Target, CTP synthase from Crocosphaera watsonii (possibly a single domain of it): MFEGKYTELPDSSPIPLIQLQIRQSESIPSISSQGILDTGADCTLVPFSIISQLQAVKLIRGRNTSVIYGVGKQKIIVVPYRVEISFNGSEFVRIKAYACPDTDTDGLTILGRNFLNRYCITFNGRAKKFLIE

Starting binder, an 86-residue minibinder: NEEEEDELYRLLQERAKKRGIAPLPSKEEVKQLIKDKGYKKAGFELMKQYPDAPAEDLLVLMLIEADGDDSAEEIHEAFREYVAQQ

Predicted structure:
């Protein structure tokens, strides 16, 4: 069980932001990244600045680059990686993540449904808190 | 696959134009540089030759030409080293 708080933003509604650890594999140190819990995202996006800090990069062969559609059907060019992600520093989940330009996510990792669907998540907008079980 | 690669080059050039950046290297230029210098040196050279381009766009161009994990790691090493010197 993990309880987090929404993060206040200038000129926008608070978001469910969480500190993540991202690593290439168990034997390699993880990198810290801020991530948003986004049930509207099909896939997980990670900024290139975070991906570039990982050692021993593992591309998914035959899919060195891809195009996905963002808000408003704008094409976003991404690179698929296999990484491990944890929100509690102890349990890492191996998933596919798309690396994208930092400006496309304002420097945030976007945790999509390929990660979120593993958990029971409560979003309490009234209390500005979220719970991961 | 060749058609997908050509489309990615086109999209990156369109993004560069939209941002007011000089044209990015062509697919042939990238391939020739890799052939001449190998992945890591080619990656570093491209980033030096195109200092106004976002380094991540040049990284993507190089990754289109990558062949397996070793070449991709060399390209990421070039990217990390270039960014660290800026």
């Amino acid at each position: 069980m993990f309880e987090g708080k929404y993060t206040e933003l200038p000129d926008s509604s608070p978001i469910p932001l969480i500190q993540l650890q991202i690593r290439q594999s168990e034997s390699i140190p993880s990198i810290s990244s801020q991530g948003i819990l986004d049930t509207g995202a099909d896939c997980t996006l990670v900024p290139f600045s975070i991906i570039s800090q990982l050692q021993a990069v593992k591309l998914i062969r035959g899919r060195n680059t891809s195009v996905i559609y963002g808000v408003g059907k704008q094409k976003i060019i991404v690179v698929p990686y296999r990484v491990e992600i944890s929100f509690n520093g102890s349990e890492f989940v191996r998933i596919k993540a798309y690396a994208c330009p930092d400006t496309d996510t304002d420097g945030l990792t976007i945790l999509g449904r390929n990660f979120l669907n593993r958990y029971c998540i409560t979003f309490n907008g009234r209390a500005k808190k979220f719970l991961i079980e | 696959n060749e058609e997908e690669e050509d489309e990615l080059y086109r999209l990156l050039q369109e993004r560069a134009k939209k941002r007011g950046i000089a044209p990015l290297p062509s697919k042939e230029e990238v391939k020739q540089l890799i052939k001449d210098k190998g992945y890591k040196k080619a990656g570093f050279e491209l980033m030096k030759q195109y200092p106004d381009a976002p380094a991540e766009d040049l990284l993507v161009l190089m990754l289109i030409e990558a062949d397996g994990d070793d070449s991709a790691e060399e390209i990421h090493e070039a990217f990390r080293e270039y960014v660290a010197q800026q």

The site on the target combines a helix carrying F48 and S52, a loop stretch from Q55 to L59, and N64 and T65 in a further loop. Beside these lie strands bearing K75, I77, V79 and Y81, followed by P101 and the acidic D102 and D104. At the start, helix 1 of the binder lies against target T65, K75 and I77. Helix 4 covers target F48, V79 and P101, while helix 5 runs along target S52, V57, L59 and Y81.

All structures and binding outcomes here are predictions from a modeled interface, not measurements. Each step makes one change to the binder and compares it with the baseline, the best design up to that point.

## Step 1: E56Q

E56Q is predicted to tighten the binder's hold on the target. In helix 4, E56 packs against target F48 and P101. The glutamine keeps F48, trades P101 for D102, and hydrogen bonds to both the side chain and backbone of that aspartate. A neutral amide can donate hydrogen bonds where a carboxylate would be repelled, which probably explains the gain. Binder R15 also picks up a salt bridge to target D104, and binder H76 a hydrogen bond to target S52. E56Q enters the baseline.

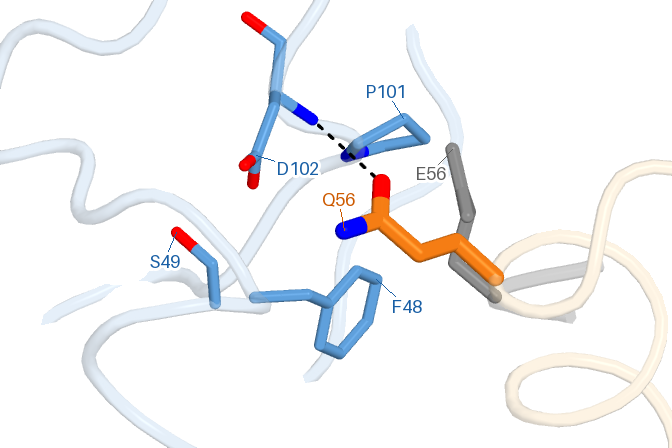
E56Q beside target F48, P101 and D102, with the old side chain in gray, the new one in orange and target residues in blue. Dashes in these pictures mark polar contacts in a single prediction; the discussion ignores those that don't recur across predictions.

## Step 2: R15I

R15I makes predicted binding weaker. This helix 1 position gives up its salt bridge to target D104 and packs against target I77 instead. Binder R19 takes over the pairing with D104, but helix 5 loses contacts with target A56 and K58. The new hydrophobic contact apparently does not repay these losses, and R15 stays.

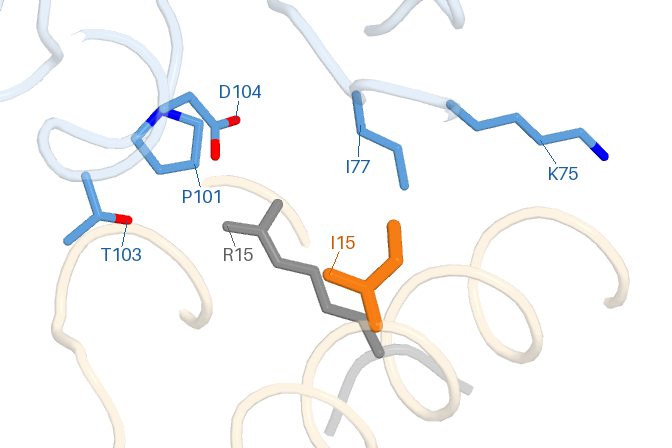
R15I with target K75, I77, P101, T103 and D104.

## Step 3: D69T

The D69T variant is expected to be less able to bind the target. In helix 5, D69 rests against target K58 and hydrogen bonds to the backbone of target L59. Threonine makes no lasting contact. Helix 4 and the following loop add contacts, but these seem not to replace an acid placed beside a lysine and a backbone partner. D69 stays.

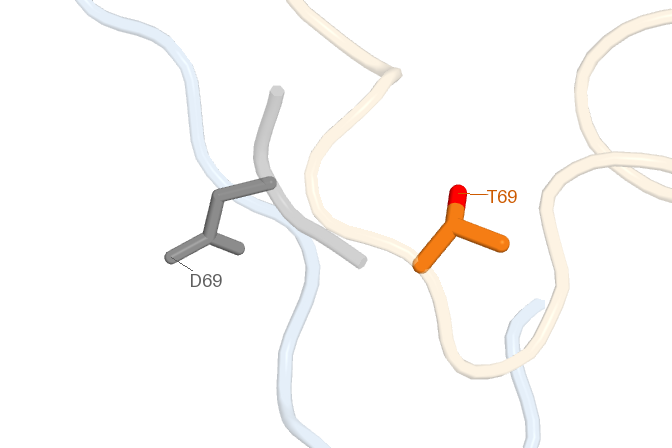
D69T, with the old binder overlaid on the new pose and no target residue near enough to draw.

## Step 4: D69M

D69M loosens the modeled hold on the target. Methionine only grazes target V57, losing both the K58 packing and the bond to the target's L59 backbone. Its extra length is likely no substitute for a carboxylate at this polar spot, so the baseline stands.

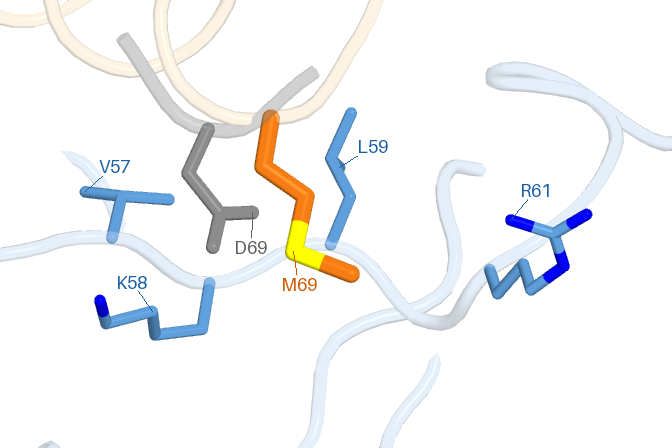
D69M with target V57, K58, L59 and R61.

## Step 5: E73A

E73A weakens computed binding. From helix 5, E73 packs on target V57 and hydrogen bonds to the backbone of target A56 and V57. Alanine has neither the reach nor the polar atoms for this and falls out of steady contact. Although binder L11 gains packing on target I77, losing this tie to the loop appears to matter more. E73 is kept.

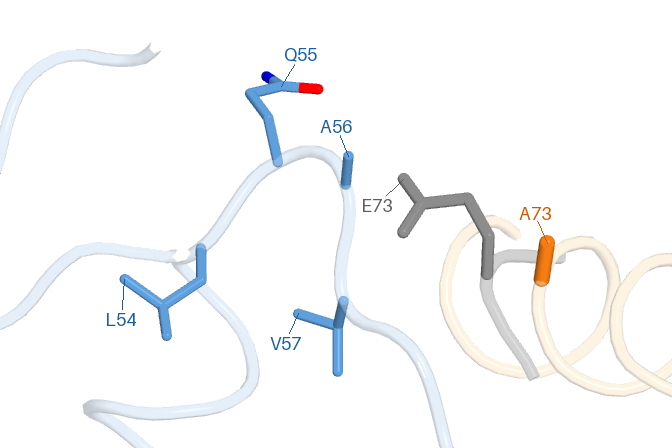
E73A with target L54, Q55, A56 and V57.

## Step 6: Q56A

With Q56A, the binder is predicted to bind less well. Alanine still touches target F48 but gives up every contact with D102, suggesting that the amide's hydrogen bonds are what make glutamine useful. Binder H76 also loses its bond to target S52, and binder R10 comes near the like-charged target K75. Q56 remains.

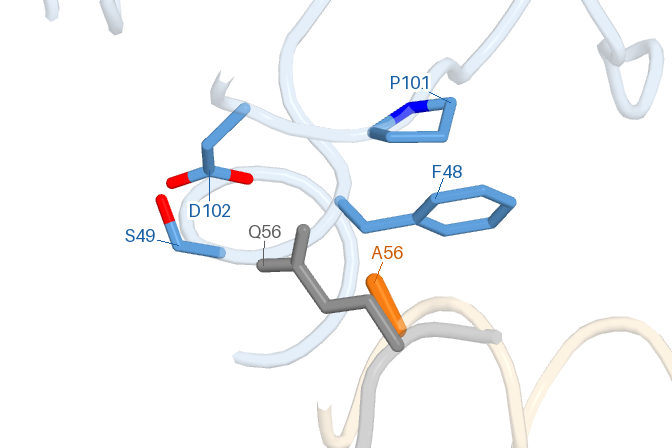
Q56A with target F48, S49, P101 and D102.

## Step 7: R15L

R15L leaves the predicted hold looser than the baseline's. Leucine forfeits the salt bridge to target D104 and merely brushes target I77. Binder Q56 also stops packing on target D102, and binder H76 loses its bond to target S52. Taken with isoleucine, this suggests that position 15 is better used to reach the acidic patch than to cover the strand. R15 is retained.

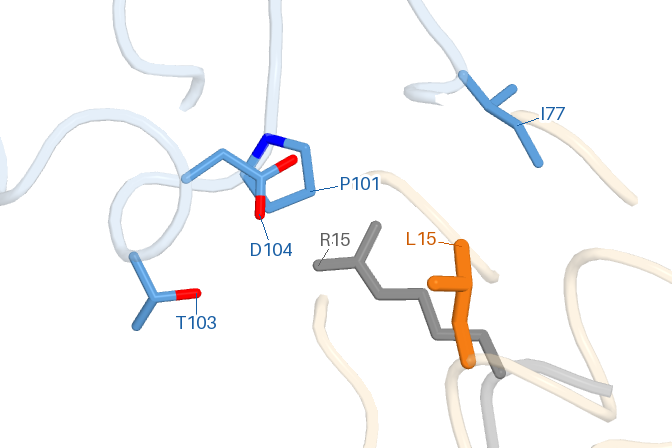
R15L with target I77, P101, T103 and D104.

## Step 8: F79Y

F79Y makes predicted binding stronger. Both rings pack from helix 5 against target S52, and no new hydrogen bond appears, so the contacts do not explain the gain. Tyrosine may simply suit a polar helix surface better while keeping the flat aromatic face. The baseline becomes E56Q/F79Y.

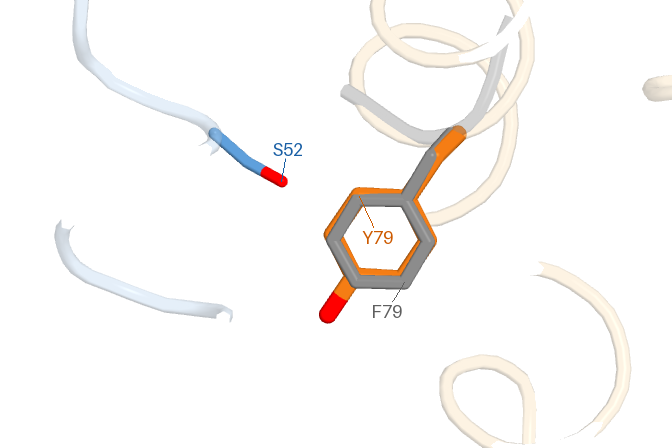
F79Y beside target S52.

## Step 9: Q56S

The Q56S variant is expected to be far less able to bind. Serine makes only glancing contact with target F48, P101 and D102, and the hydrogen bonds to D102 disappear. The backbone of binder I64 also loses its bond to target N64. Polarity alone seems insufficient: the position likely needs glutamine's reach as well as a donor group. Q56 stays.

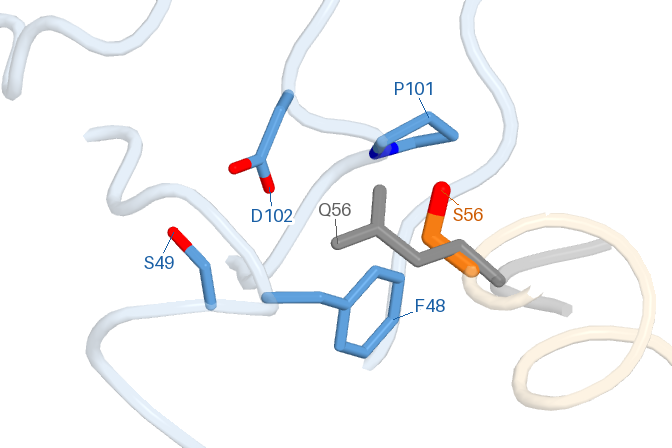
Q56S with target F48, S49, P101 and D102.

## Step 10: Y79R

Y79R greatly loosens the modeled hold. Where tyrosine packs against target S52, arginine hardly reaches it. Binder H76 loses its own packing on S52, and the salt bridge from binder R15 to target D104 goes too. A flexible, charged chain appears to be a poor replacement for a ring against this helix. Y79 is kept.

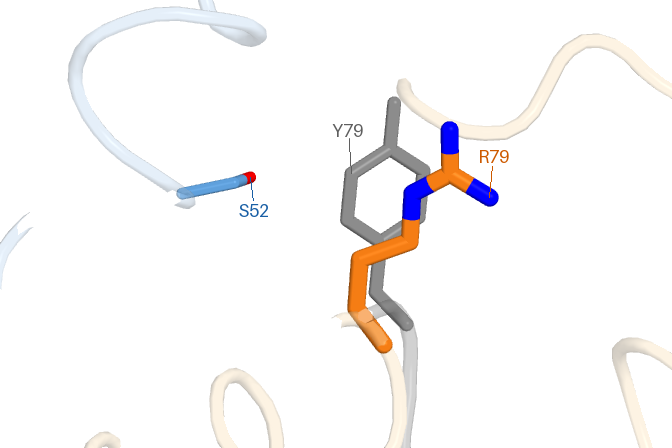
Y79R beside target S52.

## Step 11: L59Y

L59Y makes computed binding much weaker. Binder L59, in helix 4, packs on target F48. Tyrosine keeps that contact and adds a hydrogen bond to target Y81, while binder H76 and R80 gain bonds to the target's L54 backbone. However, binder L63 leaves F48, I64 loses its bond to target N64, and D69 loses its bond to the target's L59 backbone. The larger ring probably shifts how helices 4 and 5 sit, at a cost the new bonds cannot cover. Leucine stays.

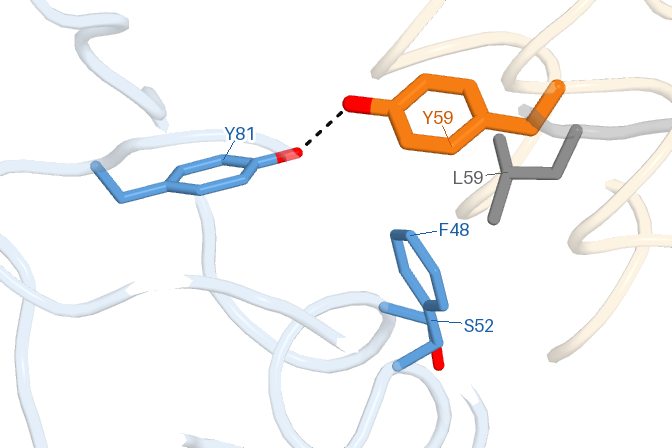
Binder L59Y with target F48, S52 and Y81.

## Step 12: D69V

D69V is predicted to leave the binder less able to bind. Valine preserves packing on target K58 but cannot hydrogen bond to the target's L59 backbone. Binder V60, E73 and H76 gain some packing without making up the difference. Touching K58 is apparently not enough, and D69 remains.

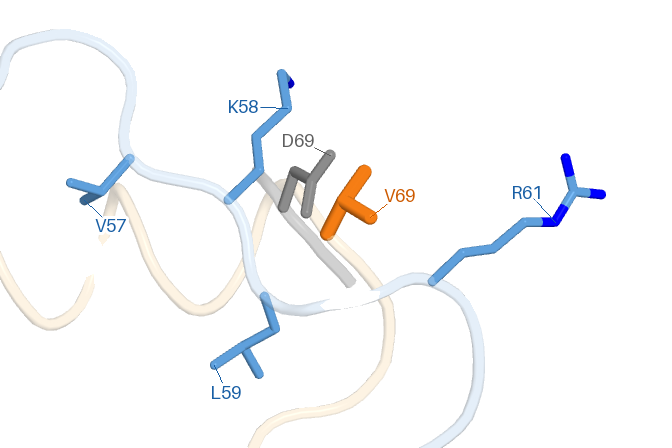
D69V with target V57, K58, L59 and R61.

## Step 13: V60F

V60F leaves the predicted hold much tighter. In helix 4, valine touches only target F48. Phenylalanine keeps F48 and extends across target I77, V78, V79, A99, C100 and P101, a largely hydrophobic surface that the smaller residue leaves unused. The binder backbone at positions 60 and 64 now hydrogen bonds to target T65, and binder R15 packs on target P101. Filling this hollow is the likely source of the gain. The baseline becomes E56Q/V60F/F79Y.

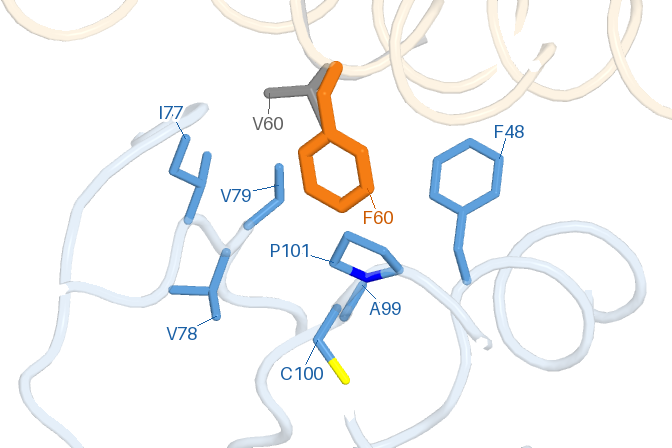
V60F among target F48, I77, V78, V79, A99, C100 and P101.

## Step 14: R80H

R80H makes modeled binding far weaker. From helix 5, R80 packs on target S52 and hydrogen bonds to its backbone. The shorter histidine keeps the packing but not the bond. Farther away, binder L63 leaves target F48, and both L63 and I64 lose backbone bonds to target N64. Arginine may therefore help seat the binder as a whole, and it is retained.

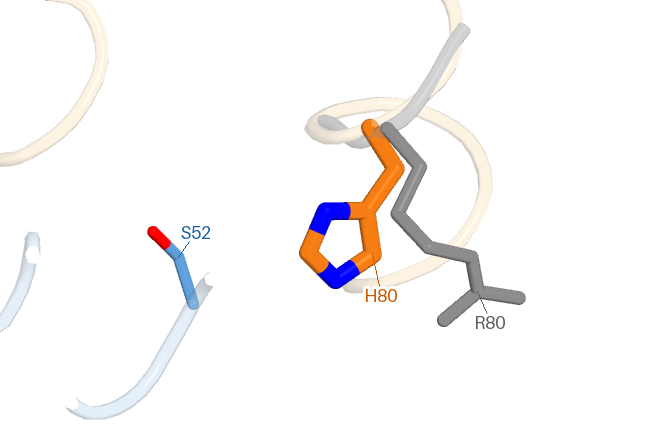
R80H beside target S52, with the old binder overlaid on the new pose.

## Step 15: F60I

The F60I variant is expected to bind less well. Isoleucine reaches target F48 and P101 but loses the strand residues and the backbone bond to T65. Binder R15 also drops its contacts with target P101 and T103. Like valine, isoleucine is hydrophobic but seems too short to fill the hollow. F60 stays.

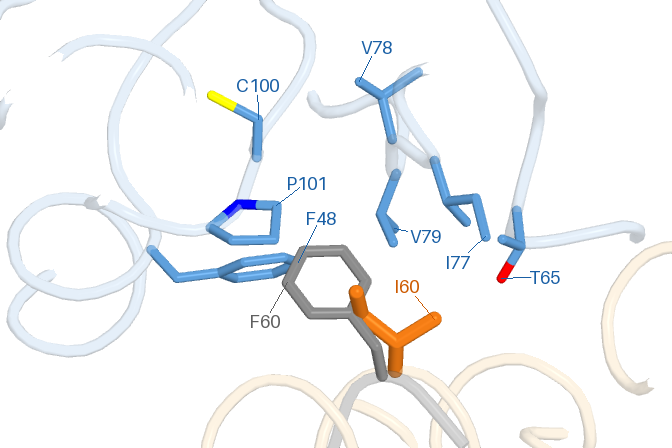
F60I with target F48, T65, I77, V78, V79, C100 and P101.

## Step 16: R80M

R80M loosens the computed hold. Methionine packs on target S52 and Q53 but has no side-chain donor for the S52 backbone. Binder Q56 also loses its hydrogen bonds to target D102, although binder R19 gains a salt bridge to target D104. As with histidine, packing without the backbone bond appears insufficient. R80 is kept.

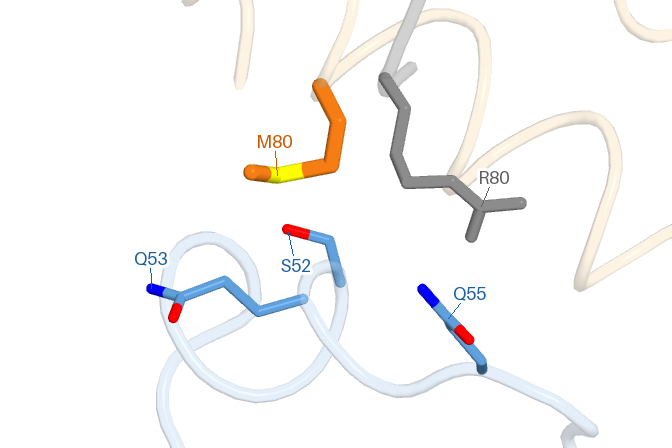
R80M with target S52, Q53 and Q55.

## Step 17: L59F

L59F makes predicted binding much weaker. Phenylalanine packs on target F48, as leucine does. Other contacts shift: binder L8 and I64 gain target I77, while binder R15 loses target P101 and T103. Since both aromatic replacements fare badly, the trouble is probably the ring's bulk or shape rather than tyrosine's hydroxyl. Leucine remains.

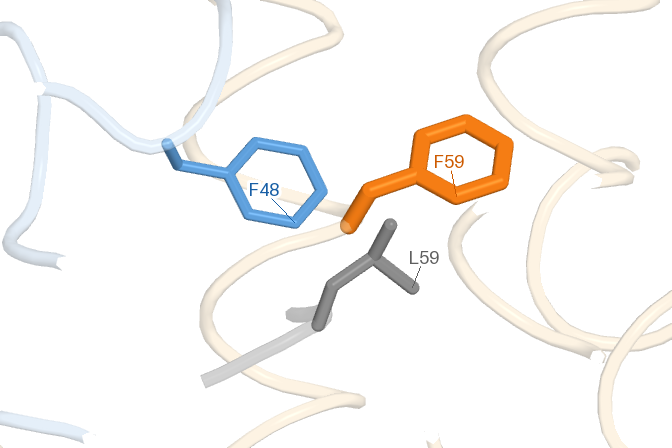
Binder L59F beside target F48.

## Step 18: D69Q

With D69Q, the binder is expected to be less able to bind. Glutamine keeps the packing on target K58 and the bond to the target's L59 backbone, and adds packing on that leucine. Yet binder E73 loses contacts with target Q55 and A56, and binder I64 loses its bond to target N64. Every replacement tried here removes the negative charge near K58, so charge may matter along with aspartate's compact fit. D69 stays.

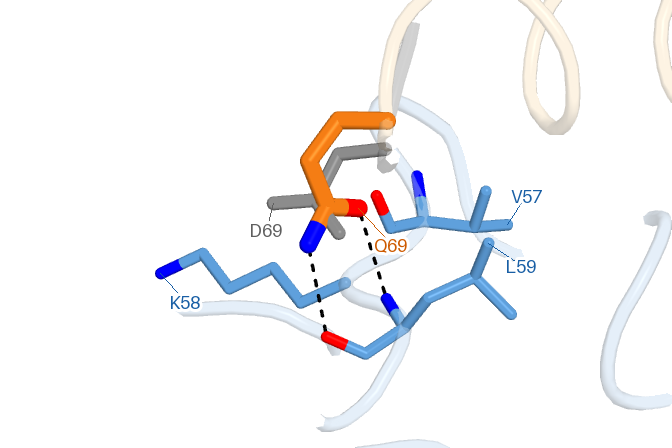
D69Q with target V57, K58 and L59.

## Step 19: L59I

L59I leaves the modeled hold looser. Isoleucine still packs on target F48, but binder E73 loses packing on target Q55 and A56, and binder H76 loses its bond to target S52. The direct contact does not explain the drop. With even an isomer falling short, leucine's particular shape may help keep neighboring contacts aligned. The baseline stands.

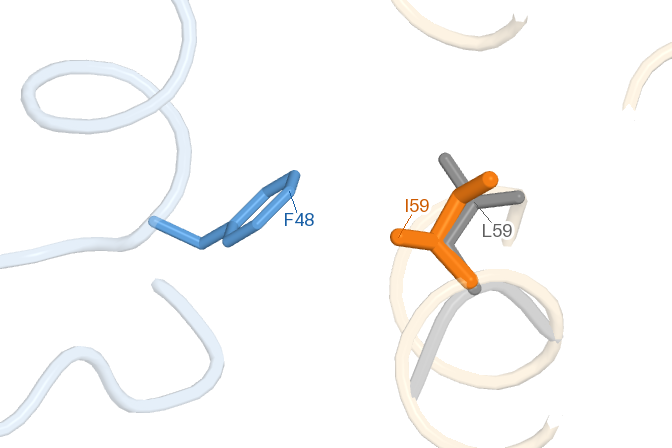
Binder L59I beside target F48.

## The resulting design

The best design is E56Q/V60F/F79Y. It is predicted to bind far better than the starting binder, and its interface is modeled with confidence.

Final sequence: NEEEEDELYRLLQERAKKRGIAPLPSKEEVKQLIKDKGYKKAGFELMKQYPDAPAQDLLFLMLIEADGDDSAEEIHEAYREYVAQQ

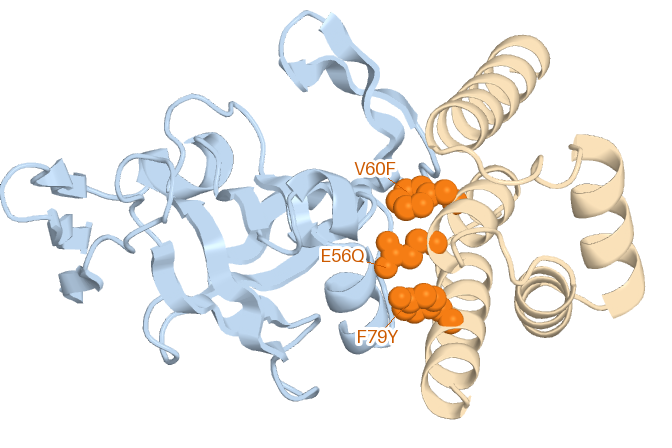
The whole final complex, with the target in pale blue, the binder in pale orange and side chains that differ from the start as orange spheres.

## What this target wants

The predictions favor a hydrophobic center around target F48, ringed by well-placed polar contacts. The largest gain comes from phenylalanine at binder position 60, which spans the hollow between target F48, the strands and P101 where valine and isoleucine fall short. Bulk is not favored everywhere: neighboring binder position 59 prefers leucine and tolerates aromatic rings especially poorly.

At the target's acidic patch, the models favor glutamine at binder position 56, neutral and long enough to bond with D102, and arginine at 15 to pair with D104. Avoid an acid or a small residue at 56, and aliphatic replacements at 15.

Along helix 5, the predictions favor D69 and E73 facing the target's A56 to L59 backbone, an aromatic at 79 against target S52, preferably tyrosine, and R80 bonding to the S52 backbone. Avoid trading these hydrogen bonds for packing alone. Binder L63, I64 and H76 are untested but also carry the modeled interface, and their contacts with target F48, N64 and S52 often slip in variants predicted to bind less well. A new local contact is worth having only if the surrounding interface holds.